# A nanobody against a bacterial four-helix bundle

A phenylalanine on one helix marks this site on a bacterial four-helix bundle protein, with small residues beside it and a second helical stretch nearby. The binder is a 125-residue nanobody. The structures and binding effects described here are inferred by computation, and none has been observed experimentally.

Target: MHIKSHLTFQIIIKHTVGSQFVRAIDSISANIAEGFGRYNKKDKISFYRIARASSYESLDWLEKSKKRHIISAIEYEYIFKILKEMPREINSLIKYTNNNLKI

Starting nanobody: EVQLLESGGGLVQPGGSLRLSCAASGRTSGILFNGWFRQAPGKGREFVATIEVATGKTYYGDSVKGRFTISRDNSKNTAYLQMNSLRAEDTAVYYCAAIYRSPGSGGGSELKLYWGQGTQVTVSS

Here is the predicted structure of the unmutated complex.
Amino acid sequence: MHIKSHLTFQIIIKHTVGSQFVRAIDSISANIAEGFGRYNKKDKISFYRIARASSYESLDWLEKSKKRHIISAIEYEYIFKILKEMPREINSLIKYTNNNLKI
Amino acid sequence: EVQLLESGGGLVQPGGSLRLSCAASGRTSGILFNGWFRQAPGKGREFVATIEVATGKTYYGDSVKGRFTISRDNSKNTAYLQMNSLRAEDTAVYYCAAIYRSPGSGGGSELKLYWGQGTQVTVSS
Repeated sequence: MHIKSHLTFQIIIKHTVGSQFVRAIDSISANIAEGFGRYNKKDKISFYRIARASSYESLDWLEKSKKRHIISAIEYEYIFKILKEMPREINSLIKYTNNNLKI
Repeated sequence: EVQLLESGGGLVQPGGSLRLSCAASGRTSGILFNGWFRQAPGKGREFVATIEVATGKTYYGDSVKGRFTISRDNSKNTAYLQMNSLRAEDTAVYYCAAIYRSPGSGGGSELKLYWGQGTQVTVSS
């Protein structure tokens, strides 16, 4: 396999995995915003749960990207520092919403 | 903690414009989303707009899209709601809100909602 063919293969893998990874990350903030905008606490919590699931999916893609050598150790640490607390933080938002809203 | 104070409400004629401000004070570095909600008499709180602080990305309620613009001055910890083409149905108390990251009791961080006191907007001829 020529060096150019190897780079093309790496670009294809990075594009495919990166696209799913970016969609998972964008889904976190989009679903928090959607839940924030909902009237009833039940609807809010439903969207926050989707955001929490997307945060776990994002962590999974991050680990896969590192294991597959698609991202550097520096990029991994930067993204991990941001993502590692998000599932717990979103869960606390769910608990807060459930406990502090009547409807 | 964090405190949110709305200002800029008032009486305005239909078709007019008004700009609301939400000044945050206290430990403001934890604000992740700033938003605006409104509540007309006898109705529940309606979502108006939100901005994600880290990215500047904005989201709007369907009834205000194209007429209202949310923005934030991060150096002043202040969110703004520019309201154009105002209508009678925009009459409400407008509340600033935030999703806030605070230290949890167990050493991790938590997210909570914080609300301002509200500012009255009245659209009347």

Numbering runs sequentially along each chain and follows no antibody scheme. Every replacement is in the nanobody, and each mutant is built on and compared with the running best, initially the starting design.

## The binding loops CDR2 and CDR3

What follows from Y to W at position 59 and K to R at position 112? Y59 in CDR2 rests on target A30 and A33, and K112 in CDR3 lies against target Y96.

Result: Predicted affinity is higher, and this mutant becomes the running best. W59 sits on target A33, while R112 stays on Y96. The broader ring may cover the small alanine better, though either replacement could be responsible.

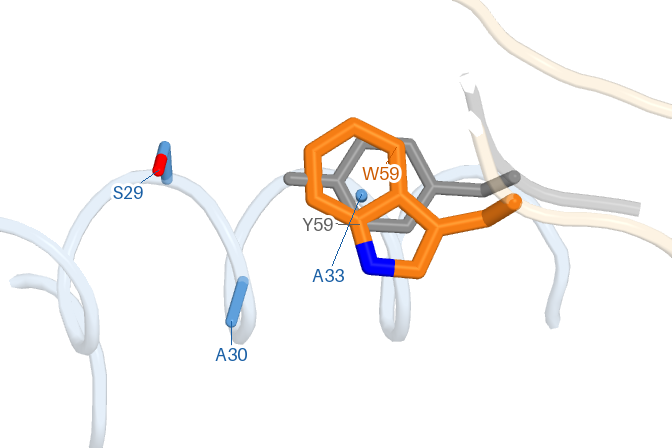
Y to W at position 59 beside target S29, A30 and A33, with the old side chain gray, the new one orange and target residues blue. The close-ups each come from a single predicted structure, whose polar contacts are dashed; the text counts only contacts that most of the models share.

What about G to L at position 108 and L to G at position 111? G108 grazes target R88. L111 lies against target E89 and L93 and makes a backbone hydrogen bond to S92.

Result: The pair is expected to reduce affinity greatly, and no reliable binding pose emerges. Losing the leucine probably leaves target L93 uncovered, and replacing G108 may restrict the loop.

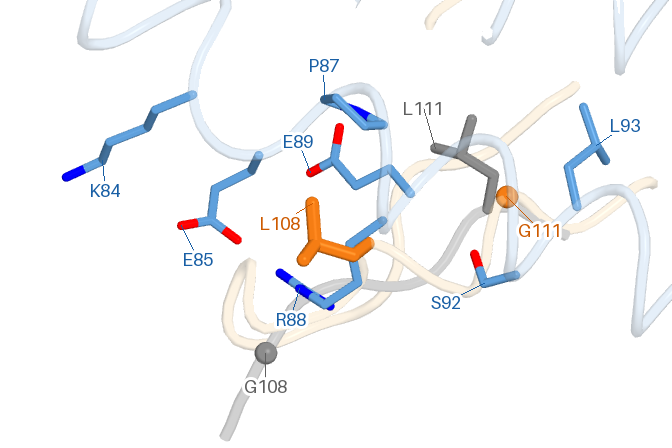
G to L at position 108 and L to G at position 111, overlaid on the earlier pose near target R88, E89, S92 and L93.

## Target F36 and its surroundings

How does CDR1 take F to P at position 33 and G to L at position 35? Binder F33 spans target S29, I32, A33 and F36, while G35 just brushes F36.

Result: Predicted affinity is far lower, and the nanobody cannot be placed with confidence. Proline cannot supply the ring's broad surface, and leucine may not fit where glycine sits.

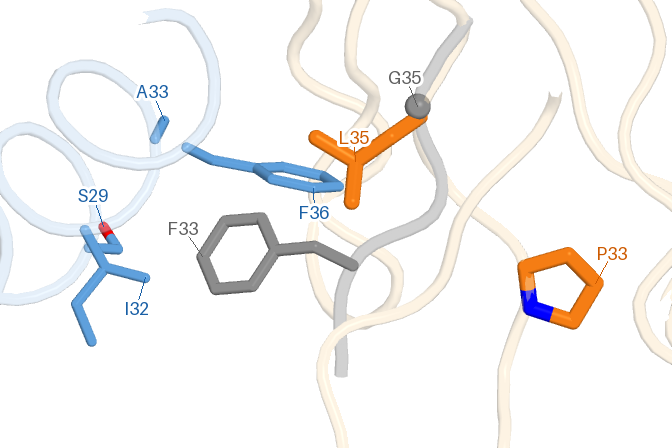
F to P at position 33 and G to L at position 35, overlaid on the earlier pose near target S29, I32, A33 and F36.

What comes of A to E at position 97 and L to I at position 113? Both old residues contact target F36, and L113 also lies against target Y96, hydrogen bonding to it through the backbone.

Result: This mutant is expected to reduce affinity. I113 keeps its Y96 contacts but trades F36 for target L93. E97 and binder F47 touch F36, and enclosing a charge beside that nonpolar ring may be costly.

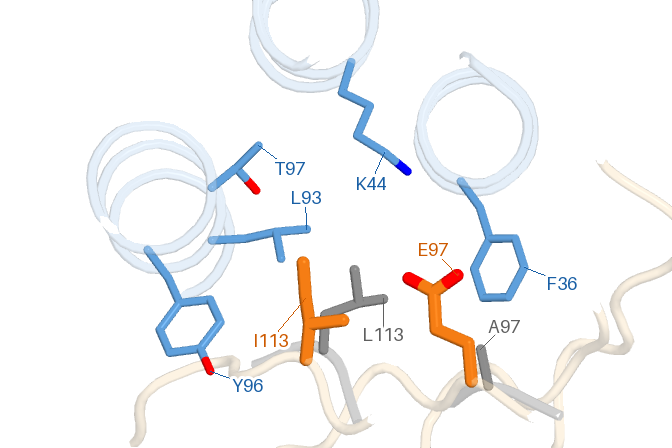
A to E at position 97 and L to I at position 113, with target F36, L93 and Y96.

What happens with K to R at position 57 and R to V at position 112? K57 has no lasting target contact, and R112 rests on target Y96.

Result: The replacements are expected to enhance affinity, and both enter the running best. R57 lightly touches target D26, S29 and A30, and V112 remains on Y96. Arginine may suit the acidic D26, and the tyrosine appears not to need a charged partner at 112.

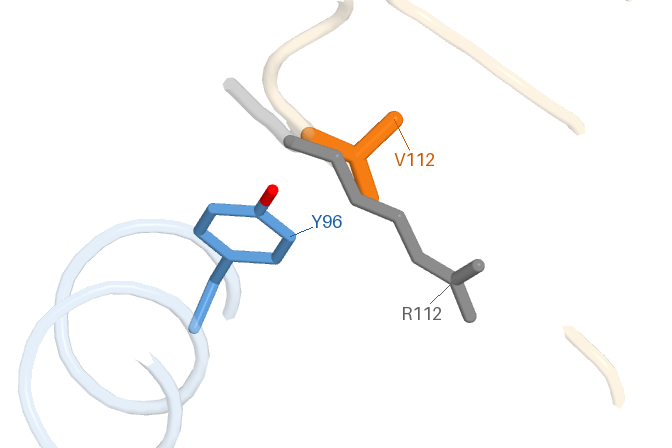
R to V at position 112, with target Y96.

How about N to I at position 34 and A to L at position 97? N34 skims target F36, and A97 sits against it.

Result: Predicted affinity is much lower. Both new residues keep those contacts and binder F47 gains one with F36, but binder L113 loses its own. The bulkier L97 may crowd the space around the ring.

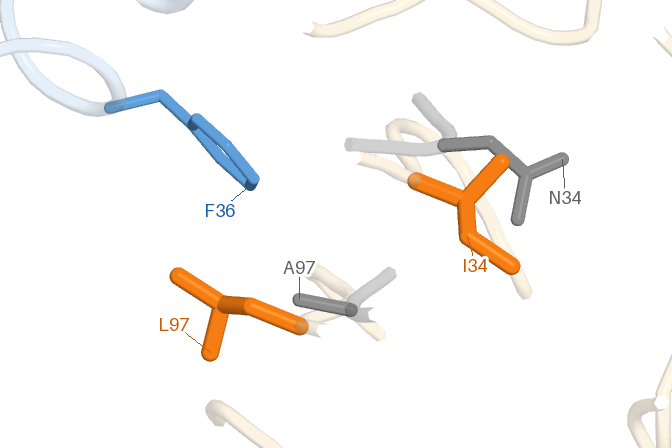
N to I at position 34 and A to L at position 97, with target F36.

What is the effect of T to L at position 50 and S to R at position 109? T50 contacts target F36, and S109 touches and hydrogen bonds to target E89.

Result: A large reduction in affinity is expected. L50 reaches target A33 and F36, and binder F47 meets F36, but binder F33 loses A33, perhaps displaced by the leucine. R109 touches E89 without the hydrogen bond, and no salt bridge forms despite the opposite charges.

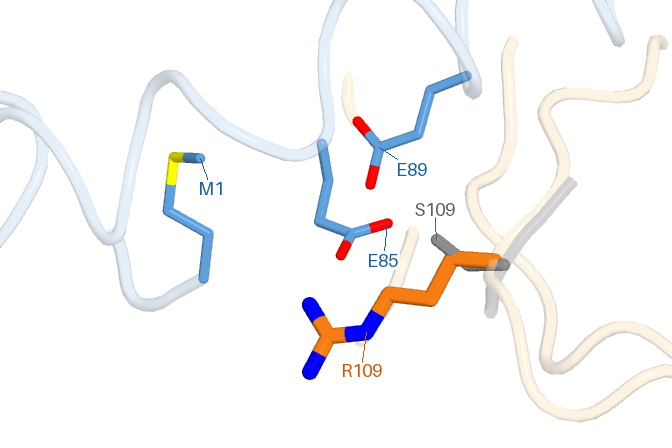
S to R at position 109, with target E85 and E89.

## The E89 patch and the flanks of the site

What does S to D at position 109 do together with L to R at position 111? S109 hydrogen bonds to target E89, and L111 covers target E89 and L93, with a backbone bond to S92.

Result: Predicted affinity is far lower, with no dependable pose. Aspartate would probably repel E89, and arginine would bring a charge against the nonpolar L93.

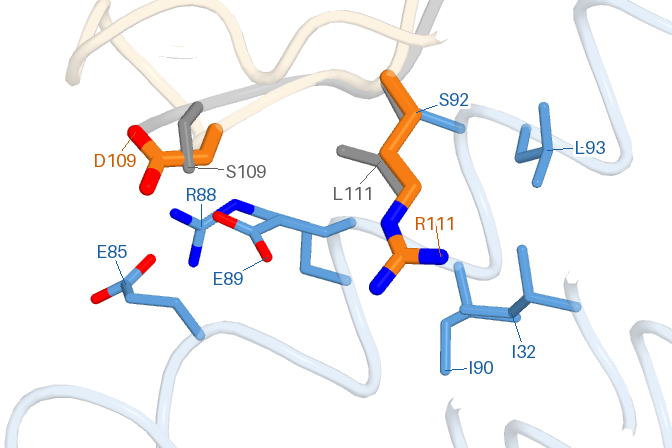
S to D at position 109 and L to R at position 111, overlaid on the earlier pose near target E89, S92 and L93.

And F to G at position 33 with R to I at position 101? Binder F33 covers target S29, I32, A33 and F36, and R101 forms a salt bridge with target E89.

Result: The mutant is expected to reduce affinity sharply, and its placement is uncertain. It gives up an aromatic contact and a charge pair at once, so their separate costs are unknown.

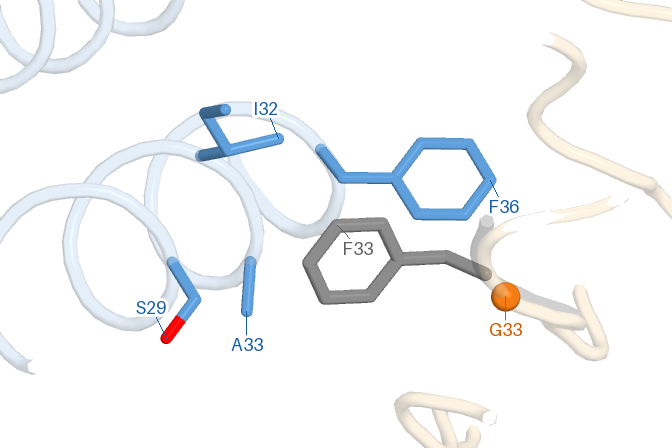
F to G at position 33, overlaid on the earlier pose near target S29, I32, A33 and F36.

What follows from R to L at position 57 and A to P at position 97? R57 brushes target D26, S29 and A30, and A97 adjoins target F36.

Result: Predicted affinity is much lower. L57 makes no steady contact, while P97 still meets F36. The contacts hardly explain so large a loss, but proline may distort the strand leading into CDR3.

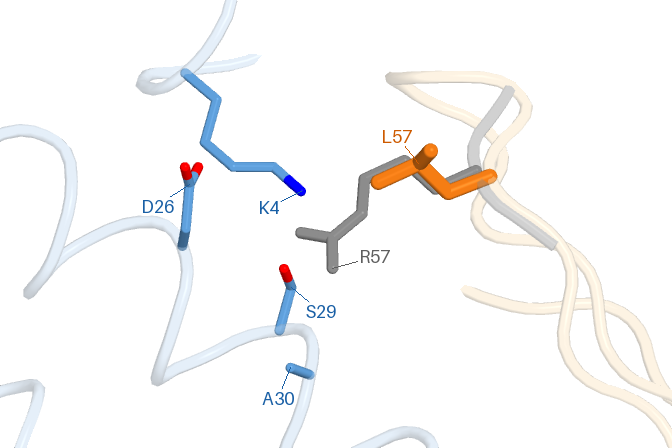
R to L at position 57, with target D26, S29 and A30.

How does CDR3 respond to L to H at position 111 and L to M at position 113? L111 contacts target E89, S92 and L93, and L113 contacts target F36 and Y96.

Result: A steep fall in affinity is predicted, and no convincing complex forms in the model. The flat, polar histidine may be a poor partner for target L93, although methionine's share is unresolved.

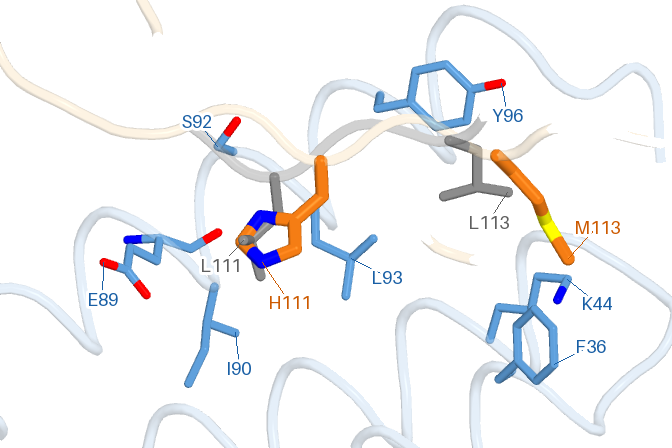
L to H at position 111 and L to M at position 113, with target F36, E89, L93 and Y96.

## The face around target A30 and A33

What about F to Y at position 33 and W to Y at position 59? Binder F33 lies across target S29, I32, A33 and F36, and W59 in the running best covers target A30 and A33.

Result: Predicted affinity is far lower. Y33 keeps only target I32 and F36, and Y59 only A33. The added hydroxyl at 33 may push the ring out of a close fit.

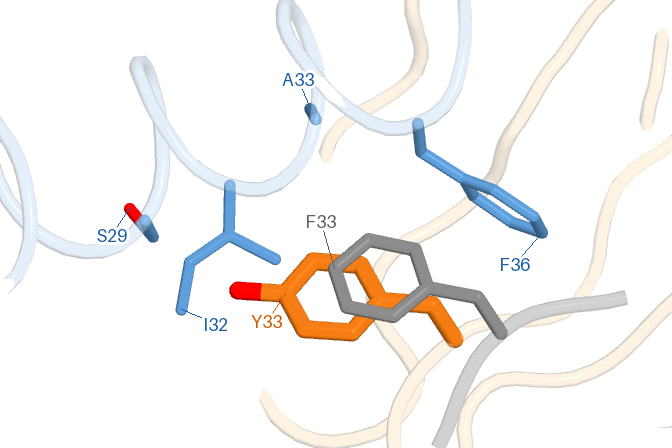
F to Y at position 33, with target S29, I32, A33 and F36.

What if W to Y at position 59 comes with S to G at position 109? W59 rests on target A30 and A33, and S109 hydrogen bonds to target E89.

Result: This pairing is expected to reduce affinity greatly. Yet Y59 touches both alanines, G109 makes backbone hydrogen bonds to target R88 and E89, and binder R57 gains a salt bridge with target D26. These contacts do not explain the loss, which may reflect a smaller ring or a looser loop.

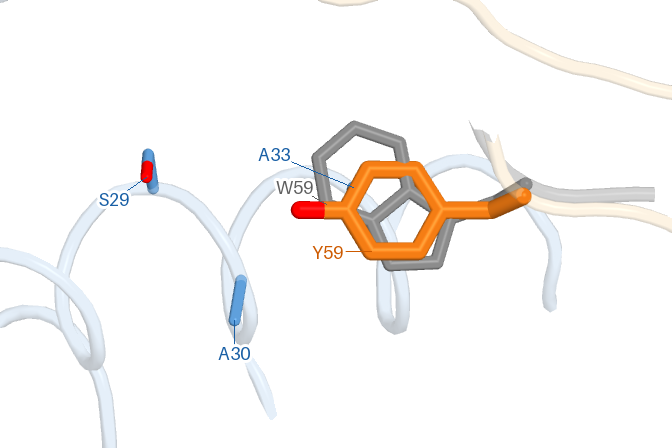
W to Y at position 59, with target S29, A30 and A33.

What comes of W to E at position 59 and L to Y at position 111? W59 covers the same target alanines, and L111 meets target E89, S92 and L93.

Result: Predicted affinity is much lower, and the pose is unresolved. Alanines offer glutamate no charge partner, and tyrosine may be too large for the leucine's place.

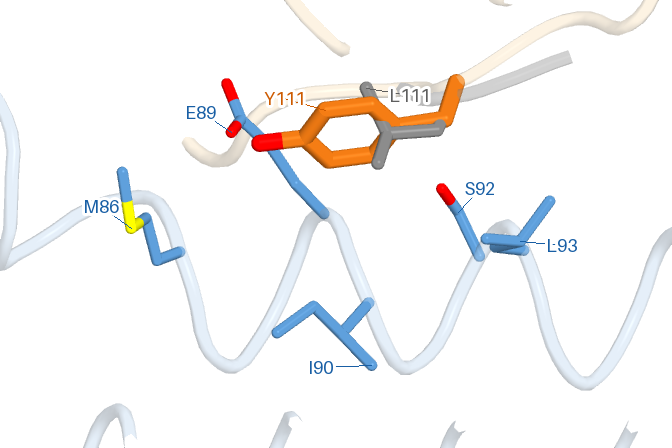
L to Y at position 111, overlaid on the earlier pose near target E89, S92 and L93.

## CDR3 and the residues around target F36

What happens with I to V at position 99 and R to F at position 101? I99 contacts target F36, and R101 pairs with the charge of target E89.

Result: The mutant is expected to reduce affinity severely and has no trustworthy pose. Phenylalanine cannot form the salt bridge, and the shorter valine may leave a gap beside F36.

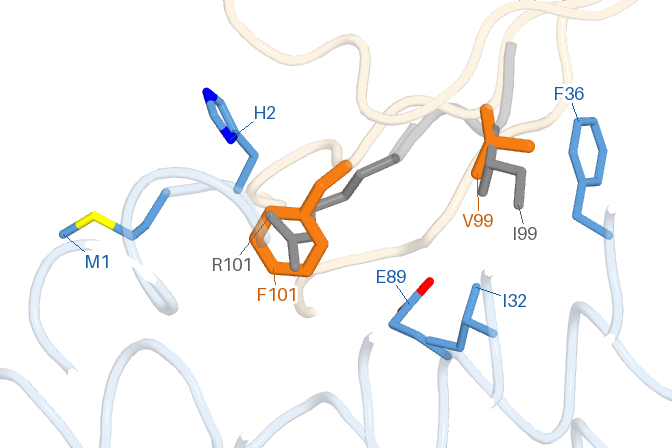
I to V at position 99 and R to F at position 101, with target F36 and E89.

How about S to T at position 109 and L to P at position 111? S109 hydrogen bonds to target E89, and L111 lies on target E89 and L93, its backbone bonded to S92.

Result: Predicted affinity is far lower, again without a settled pose. Threonine keeps a hydroxyl, but proline lacks a backbone NH and may bend the loop away from target S92 and L93.

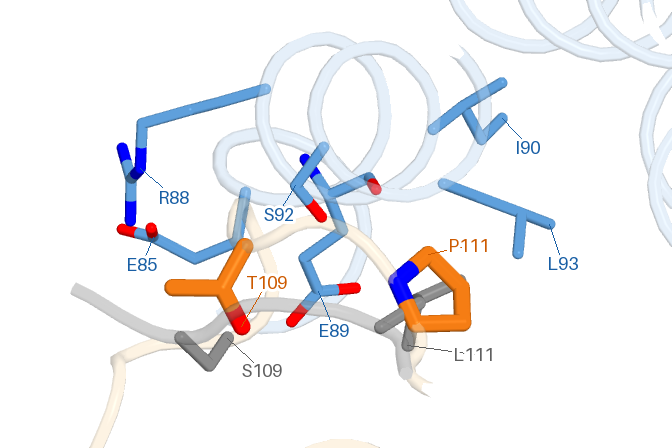
S to T at position 109 and L to P at position 111, overlaid on the earlier pose near target E89, S92 and L93.

What is the effect of N to W at position 34 and L to E at position 113? N34 grazes target F36. L113 lies against target F36 and Y96, with a backbone hydrogen bond to Y96.

Result: Predicted affinity is higher, making this the running best. E113 keeps the leucine's contacts and adds a salt bridge to target K44 and a hydrogen bond to target Y48. W34 still only grazes F36. The new polar bonds are the likelier explanation, though neither replacement is tested alone.

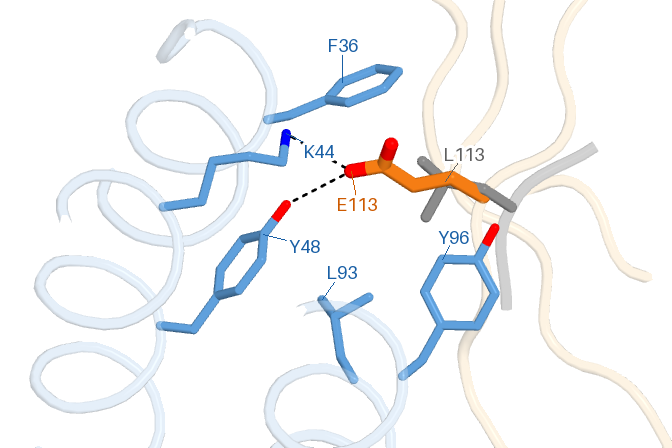
L to E at position 113, with target F36, K44, Y48 and Y96.

What follows from G to V at position 35 and T to V at position 50? G35 skims target F36, and T50 now rests on target A33.

Result: The pair is expected to reduce affinity greatly, leaving the binding position in doubt. Valine is about the size of threonine, so crowding at 35 seems the likelier cause, though the lost hydroxyl could matter.

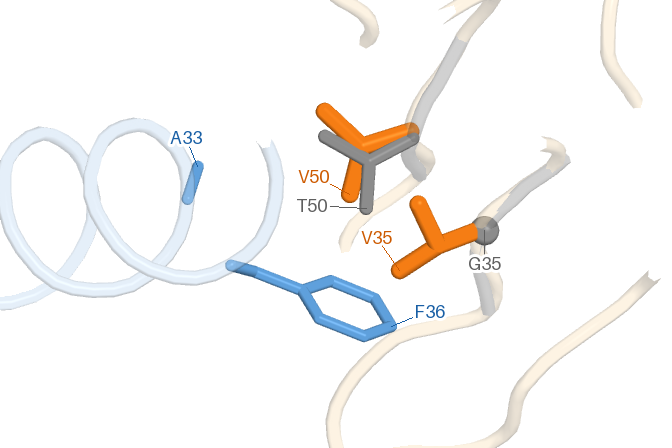
G to V at position 35 and T to V at position 50, overlaid on the earlier pose near target A33 and F36.

## What this target asks of a binder

The best design overall carries W34, R57, W59, V112 and E113. Its predicted affinity is far higher than the starting design's, and its interface is modelled with confidence.

Final nanobody: EVQLLESGGGLVQPGGSLRLSCAASGRTSGILFWGWFRQAPGKGREFVATIEVATGRTWYGDSVKGRFTISRDNSKNTAYLQMNSLRAEDTAVYYCAAIYRSPGSGGGSELVEYWGQGTQVTVSS

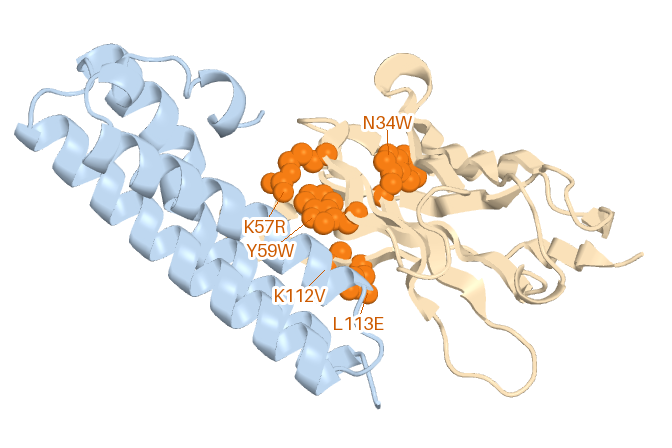
The final complex, with the target pale blue, the binder pale orange and side chains that differ from the start as orange spheres.

The predictions favor a close, mostly nonpolar enclosure of target F36, built from binder F33, F37, A97 and I99. They favor small residues at binder positions 35 and 97, threonine at 50, and tryptophan at 59 over target A30 and A33. Leucine at 111 suits target L93, and uncharged valine at 112 serves against target Y96.

Around this core, the predictions favor specific polar partners: binder R101 and S109 for target E89, and binder E113 for target K44 and Y48. Backbone hydrogen bonds from CDR3 to target R88, S92 and Y96 complete the modelled fit.

They disfavor added bulk at 35 or 97, proline at the contact positions tried, and replacing binder F33, R101, S109 or L111. Because every mutant carries a pair of replacements, these preferences are firmest where several different pairings agree, as at positions 33, 97, 109 and 111.